How does a small protein hold on to a surface crowded with positive charge? That is the problem posed by this site on a bacterial radical SAM core domain-containing protein. Arginines and lysines, including R36, R63, R93 and K124, share the space with the nonpolar V92, F122 and L158, so a binder has both charges to pair and greasy surface to cover.

Target sequence: MPKSRPNPAKRNQPAHHQDNYTYLIRNSLYINLTDRCTLACQFCPKHNGTTEVKGHELYLSKRPEVEEIIGLIGNPTDYDEVVFCGYGEPTVRLKALLEIAHWVKGNGGKTRINTDGLGSLFHKRDIVPELAECIDALSVSLNAQNEAVYQQHCQPSLPNSYAAVQAFIKRASELIPDVQVSAINGLEGVDVVKCRELTEGLGAEFKQRELDIVG

Starting minibinder, 73 residues: QLLIDKDDYYEMVRLVAEGDIDQARRILDDYESQDPVIVEKLKSLLDKVENSDDKEKYAEEFIKLLKKYVLNN

Here is the predicted structure of the unmutated complex.
């Protein structure tokens, strides 16, 4: 008989009083828009069954509403940036992301997306022009200098994901003022020198990060 | 081609069972660009769940059609 598959985030987590739709890191407000992903990264908290990230509980019992998030942001000029990030991949919820980002910009705030770069592939269209209307900065995680390393670390579920993330980065560098691509030094098989060369060849700025052993 | 995240599938099934059809539609909105034709068929079934006396029939049809497109199924 098939057994039910529990939601790891719901099963493994502490008190379920209230979801954290926003969280503060330094002077920037982070938005926990969704727990849905386009990758199964080996070092991702969700893939490993954990819901706490950098001291913030990111478990989501439901899909946050745009109006709830806007209410929590309050005055976006209180923050250096409003950052679409969270437990999952924010571009999966593109309509909500665009609504909130346009609102933030209309109220004088600055916007950033932290993304795996698969949003255009997921939506099966070029979403970068839509992002460029309301996103000031884009940060893409790309911990792979080639397809084999990408498959090893990210286990993408969509076909042609490595080519798609490169196309996304190149397209974003043409339309968005601040595009940064990062790779983590210390991950097995990841060559950050080659990641930098790839990134700069796509037209984006490269940022080396160091492996965070505690996660 | 439409590829529905497994957790979105389970959430939409739960939302339909709870009668929260609007939230199920909002999840489908995220997939519209992948396959507008199939997403519109799914939304049409949700409309019938909301407005019909035969809610269980159309909920079952919705779930059956949706399951064909679940990622990793």
């Amino acid at each position: 008989m098939p057994k039910s598959r529990p939601n790891p985030a719901k099963r493994n987590q502490p008190a379920h009083h209230q979801d954290n739709y926003t969280y503060l890191i330094r002077n920037s407000l982070y938005i926990n828009l969704t727990d849905r992903c386009t990758l199964a990264c080996q070092f991702c908290p969700k893939h490993n069954g954990t819901t706490e990230v950098k001291g913030h509980e990111l478990y989501l019992s439901k899909r946050p509403e745009v109006e709830e998030i806007i209410g929590l942001i309050g005055n976006p000029t209180d923050y250096d940036e409003v950052v679409f990030c969270g437990y999952g991949e924010p571009t999966v919820r593109l309509k909500a992301l665009l609504e909130i980002a346009h609102w933030v910009k209309g109220n004088g705030g600055k916007t950033r997306i932290n993304t795996d770069g698969l949003g255009s592939l997921f939506h099966k269209r070029d979403i970068v022009p839509e992002l460029a209307e309301c996103i000031d900065a884009l940060s893409v995680s790309l911990n792979a200098q080639n397809e084999a390393v990408y498959q090893q670390h990210c286990q993408p579920s969509l076909p042609n994901s490595y080519a798609a993330v490169q196309a996304f980065i190149k397209r974003a560098s043409e339309l968005i003022p601040d595009v940064q691509v990062s790779a983590i030094n210390g991950l097995e098989g990841v060559d950050v020198v080659k990641c930098r060369e790839l990134t700069e060849g796509l037209g984006a700025e490269f940022k080396q990060r160091e492996l965070d052993i505690v996660g | 081609q439409l590829l529905i995240d497994k957790d979105d599938y389970y959430e939409m099934v739960r939302l339909v069972a709870e009668g929260d059809i609007d939230q199920a539609r909002r999840i489908l909105d995220d997939y519209e660009s992948q396959d507008p034709v199939i997403v519109e068929k799914l939304k049409s079934l949700l409309d019938k769940v909301e407005n019909s006396d035969d809610k269980e029939k159309y909920a079952e049809e919705f779930i059956k059609l949706l399951k064909k497109y679940v990622l990793n199924n």

All structures here are computed, and each effect on binding is a prediction drawn from the modelled interface, not a measurement. Swaps are always in the binder, and each variant is compared with the parent sequence, meaning the best design so far.

Is the L3S, Q23Y variant predicted to outperform the parent sequence?

Prediction: No, it falls far short. In the parent, binder loop residue L3 grazes target L158, while Q23, in the binder's second helix, hydrogen bonds to target E65. With a smaller side chain at one position and a bulky ring at the other, the model cannot place the binder reliably. This pair alone does not show which swap is responsible.

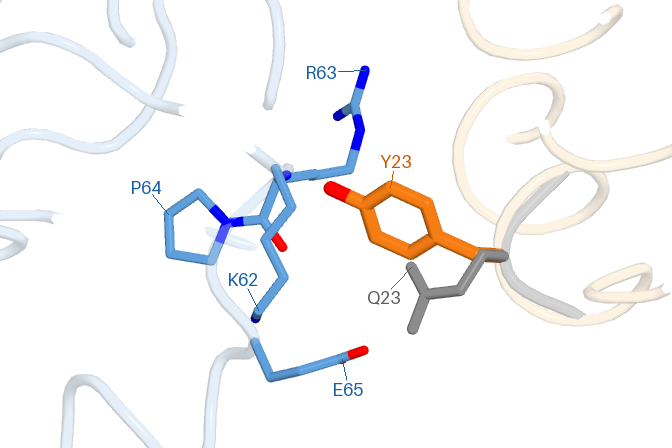
Q23Y laid onto the parent's pose near target R63 and E65, with the old side chain gray, the new one orange and target residues blue. In every panel, a dashed line is a polar contact in that particular model; some don't hold up in repeat predictions, and the text doesn't count them.

Is predicted binding gained or reduced with D8R and Y31M?

Prediction: Greatly reduced, with no dependable pose. Binder D8, in the first helix, forms salt bridges with target R36 and R63, and binder Y31, in the second, rests against target F122. An arginine between two arginines would plausibly be repelled, but the aromatic pairing disappears at the same time, so either change could matter.

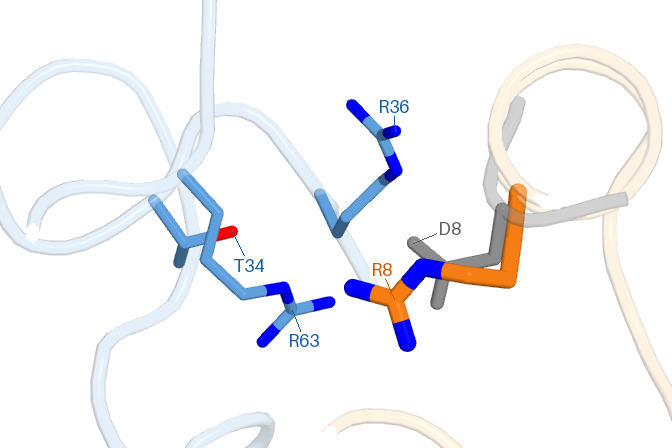
D8R laid onto the parent's pose, with target T34, R36 and R63.

Is the L3F, R14F variant predicted to bind more strongly?

Prediction: No, it appears to bind far more weakly. Binder L3 only brushes target L158, and R14, in the binder's first helix, only brushes target S61. With two phenylalanines there, no convincing complex emerges. Such faint original contacts do not explain so large a drop.

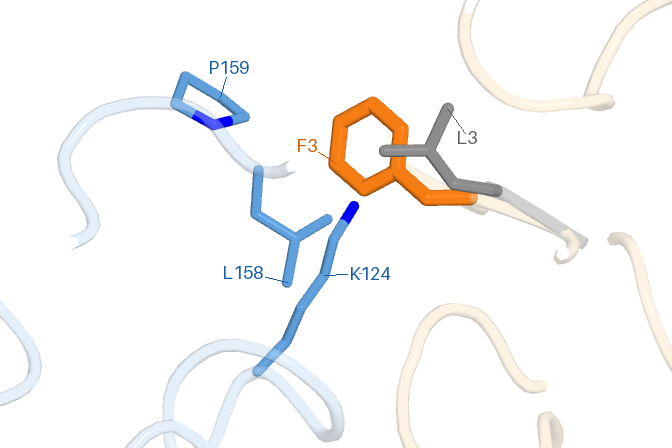
L3F beside target K124, L158 and P159.

How do L3S and Q23F alter the modelled interaction?

Prediction: It is sharply diminished, and the binder's position becomes uncertain. Phenylalanine cannot replace the hydrogen bond from binder Q23 to target E65. However, this variant shares L3S with the Q23Y one, so the ring cannot be singled out.

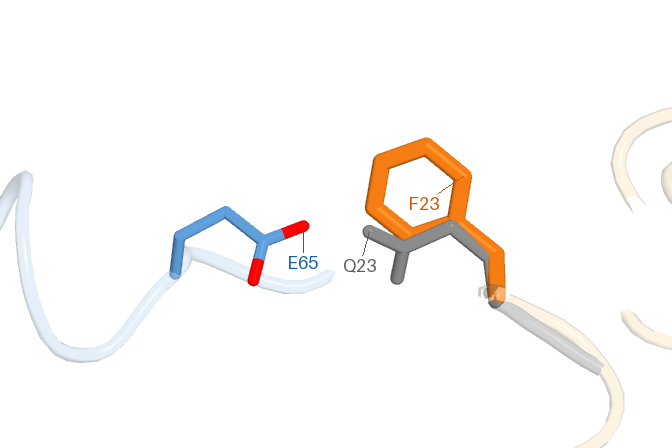
Q23F laid onto the parent's pose next to target E65.

Is Y10L likely to gain or lose predicted affinity?

Prediction: Likely neither. Y10, in the binder's first helix, hardly reaches target R5, and leucine finds no lasting partner. Elsewhere, binder Q34 picks up packing against target F122 and H123 without changing the outcome. The tyrosine ring seems dispensable.

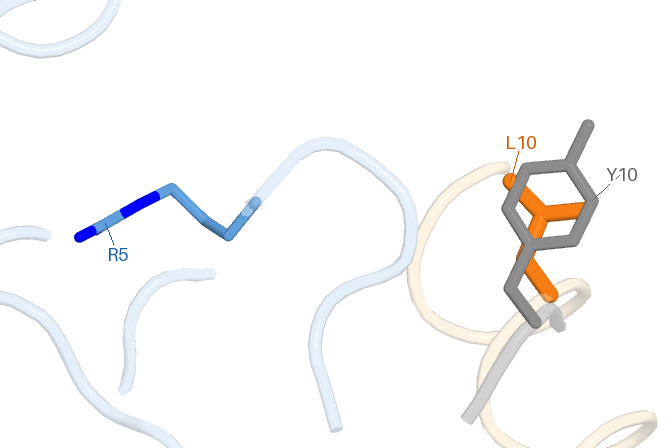
Y10L near target R5.

Does L3S on its own beat the parent sequence in predicted binding?

Prediction: No, it does much worse. Replacing the leucine that skims target L158 with a small polar serine leaves no trustworthy pose. The slight contact hardly accounts for this, but L3S alone is evidently enough to produce the drops seen when it accompanies Q23Y or Q23F.

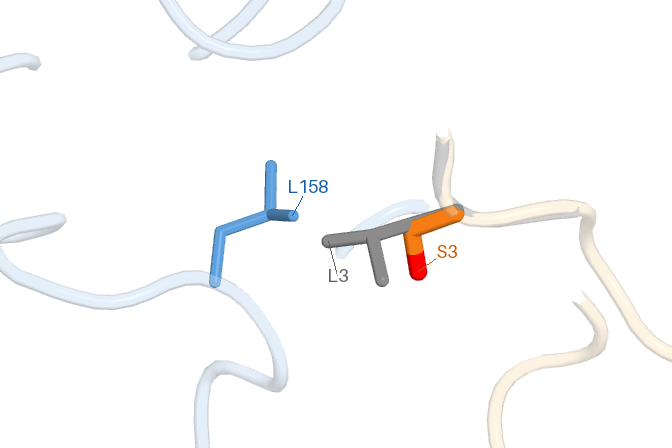
L3S laid onto the parent's pose beside target L158.

Does D7Q raise or reduce predicted binding?

Prediction: It reduces it. D7, in the binder's first helix, forms a salt bridge with target R5 and meets target R36 through packing and a backbone hydrogen bond. Glutamine is neutral and longer, and the model no longer settles on a pose. Charge, length or both may matter in these basic surroundings.

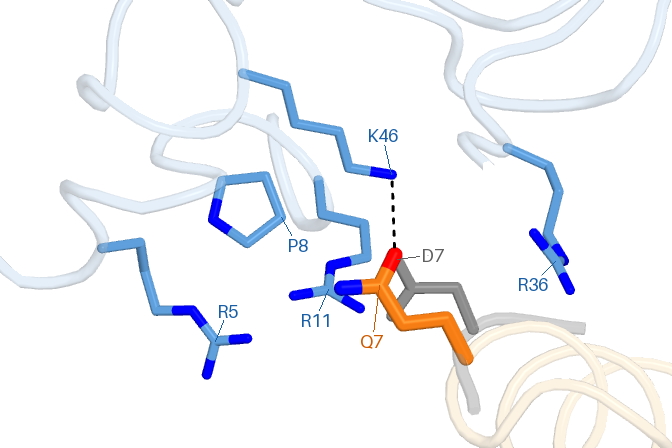
D7Q among target R5, R36 and K46.

Is L71Y expected to bind more strongly?

Prediction: No, it appears comparable. L71, in the binder's tail, leans on target S157. Tyrosine keeps that contact, hydrogen bonds to the S157 backbone and reaches target L158. Meanwhile, binder D7 loses its backbone hydrogen bond to target R36, which may offset the additions. The parent sequence is still the starting design.

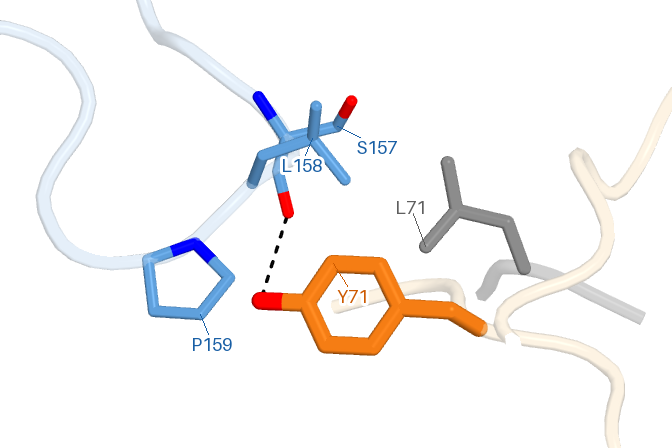
L71Y against target S157, L158 and P159.

What do L3S and D5L together do to the modelled interaction?

Prediction: They greatly enhance it. In the binder's opening loop, D5 gives up a salt bridge with target R36, and the new leucine packs against target F122. Binder S3 hydrogen bonds to target K124. As the binder shifts, its Q34 settles against target F122 and H123, and its R26 gains a backbone hydrogen bond with target R63. Binder D7 loses its contacts with target R36, and binder D8 its salt bridge with target R63.

Since L3S alone does so poorly, D5L appears to make the difference in this pair, perhaps because covering an aromatic surface is worth more than an exposed salt bridge. D5L is never tested alone, so the serine may still contribute. Both swaps enter the parent sequence.

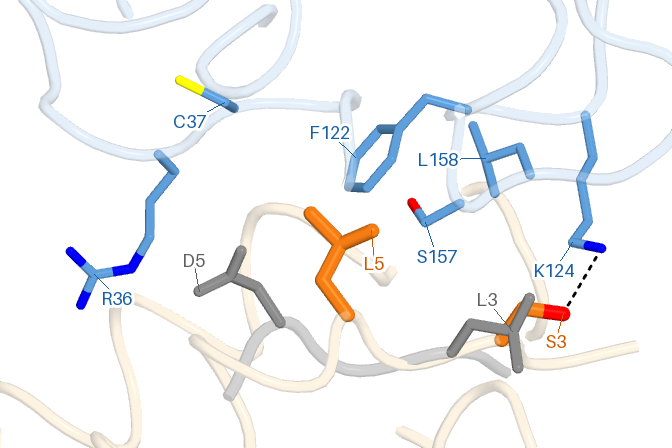
D5L and L3S, with target R36, F122, K124 and L158.

Should D30Y gain or lose affinity in the model?

Prediction: It is likely to lose a great deal. D30, in the binder's second helix, forms a salt bridge with target R63 and lies against target R93. Tyrosine removes the charge and adds bulk, leaving no reliable pose. A compact acid seems well suited to this spot between arginines.

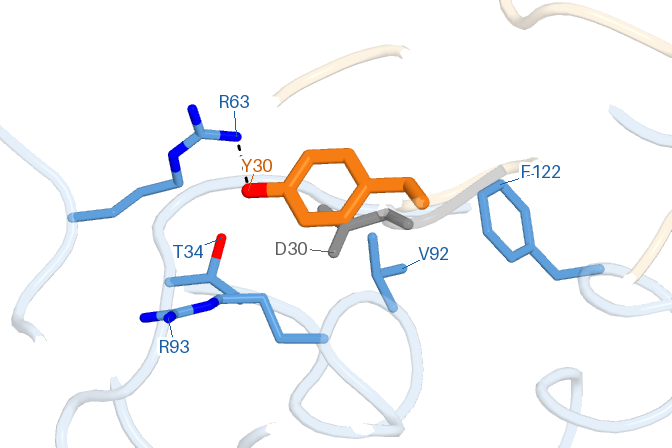
D30Y near target R63, V92, R93 and F122.

Is it correct to say that Y10D with E11D is predicted to outperform the parent sequence?

Prediction: No, performance is on par. Binder position 10 goes from grazing target K3 to having no stable partner, while D11 forms a salt bridge with target R36 that E11 does not hold in this parent. The pose moves, bringing binder L5 onto target V92 but taking binder L71 off target S157, among other exchanges. The extra charge pair brings no net benefit.

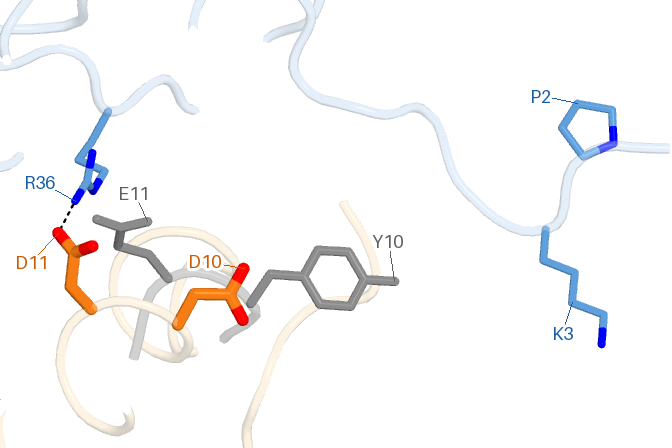
Y10D and E11D, with target P2, K3 and R36.

Is modelled binding gained or reduced with E11S?

Prediction: Neither, it is about the same. Neither side chain keeps a steady hold on the target from this first-helix position, suggesting that the acid is optional here. Binder L5 gains contact with target L158, while binder S33 lets go of target H123 and R125.

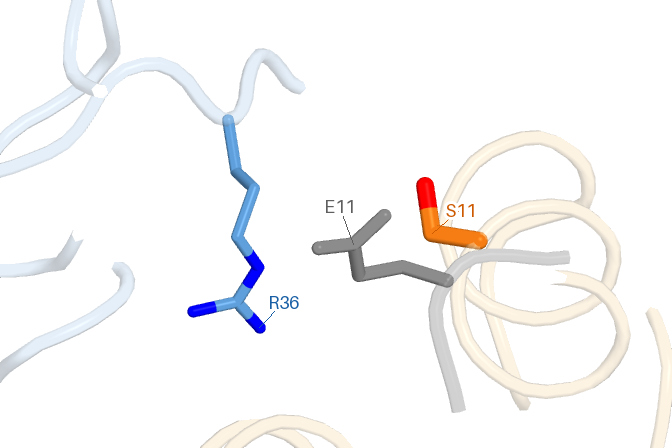
E11S near target R36.

Is the Q34V variant predicted to bind more tightly?

Prediction: No, it appears far weaker. Q34, in the binder's second helix, hydrogen bonds to the backbone of target F122 and packs against F122, H123 and K124. Valine retains only the packing on the last two. The binder shifts, gaining contacts with target R36 and R63, while its S3 loses the hydrogen bond to target K124. Glutamine's reach and amide group are probably what this position needs.

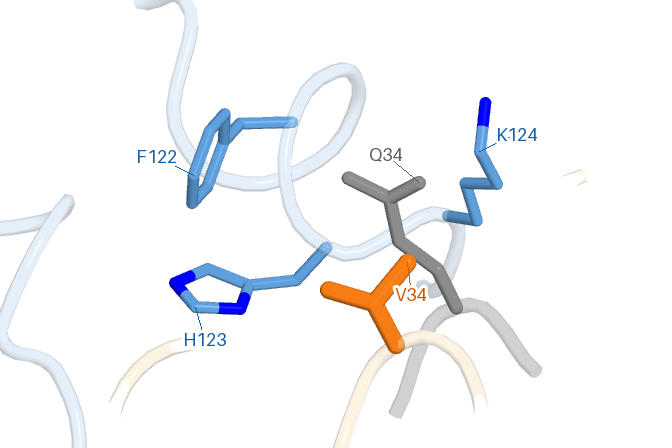
Q34V beside target F122, H123 and K124.

How does Y10K change the predicted interaction?

Prediction: It is enhanced. The tyrosine only skims target K3, and lysine has no consistent partner. In a shifted pose, binder L5 adds target V92, and binder D7 regains its packing and backbone hydrogen bond with target R36. Binder S3, R26 and D30 each lose a contact, with target K124, R63 and R93 respectively. The effect looks indirect, and the contacts do not explain why lysine helps where leucine and aspartate (the latter with E11D) do not. Y10K joins L3S and D5L in the parent sequence.

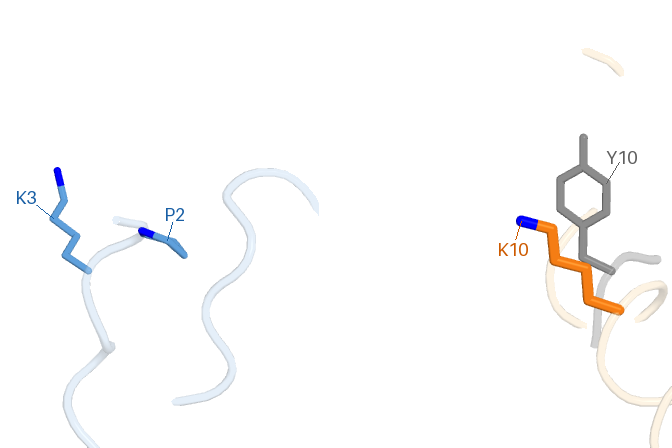
Y10K near target P2 and K3.

Are D7E and Q23Y likely to add or cost predicted affinity?

Prediction: They are likely to cost a lot. The longer acid keeps binder D7's salt bridge with target K46 but loses the packing and backbone hydrogen bond with target R36. Binder position 23 trades a faint touch on target E65 for packing against target R63, and the pose moves. Together with D7Q, this hints that aspartate's short reach matters, though the tyrosine could also be responsible.

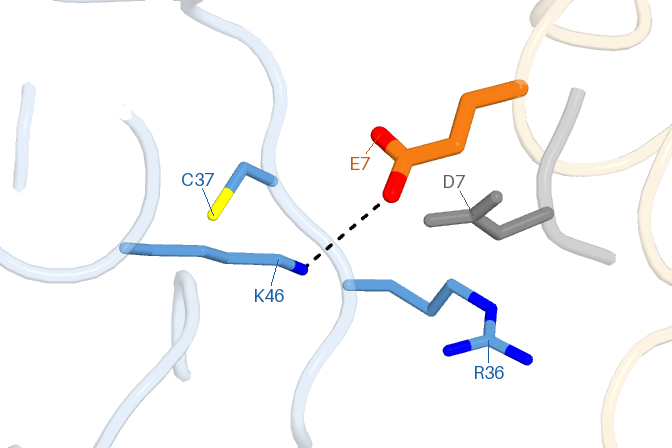
D7E with target R36, C37 and K46.

Does the Q23R, Q34D variant surpass the parent sequence in predicted binding?

Prediction: No, it falls well behind, with no credible pose. Arginine might in principle pair with target E65, which binder Q23 scarcely reaches. Aspartate at binder position 34 is shorter than glutamine and lacks the amide that can donate a hydrogen bond to the target F122 backbone. That fits the Q34V result, but these two swaps cannot be separated.

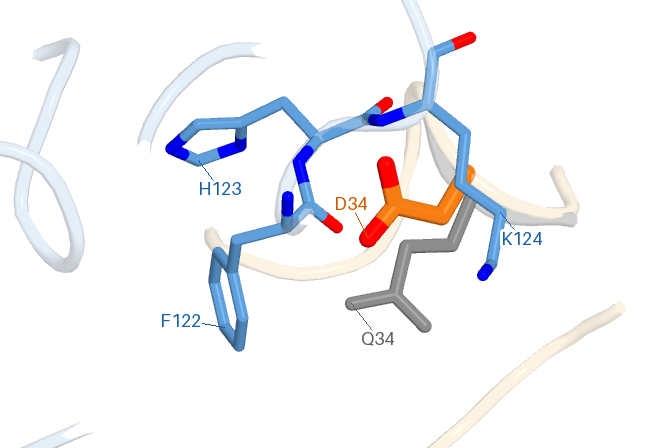
Q34D laid onto the parent's pose, with target F122, H123 and K124.

The best design overall carries L3S, D5L and Y10K. Its interface is modelled with confidence, and it is predicted to bind far better than the start.

Final sequence: QLSILKDDYKEMVRLVAEGDIDQARRILDDYESQDPVIVEKLKSLLDKVENSDDKEKYAEEFIKLLKKYVLNN

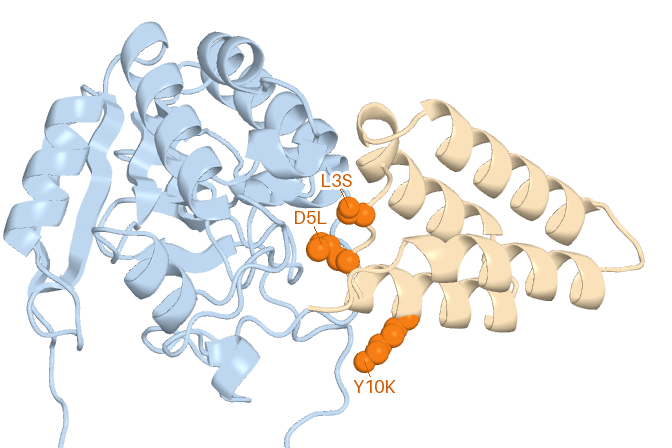
The final complex, with the target pale blue, the binder pale orange and side chains that differ from the start as orange spheres.

For this target, the predictions favor acids facing the basic residues and nonpolar cover around F122. Binder D7 meets target R36 and K46, D8 pairs with target R36, and D30 with target R63. Binder L5 covers target V92 and F122, Y31 also rests on F122, and Q34 supplies a long, neutral amide for the F122 backbone. Binder R26, I27 and S33 add contacts with target E65, R63 and H123 respectively, though none is varied.

Binder positions 10, 11 and 71 look more forgiving, with lysine preferred at 10. The predictions argue against neutralizing D7, putting a ring in place of D30, shortening Q34 or using S3 without L5. Changes at binder positions 8, 14, 23 and 31 appear only in pairs that fare badly, so they call for caution, but their individual effects remain unknown.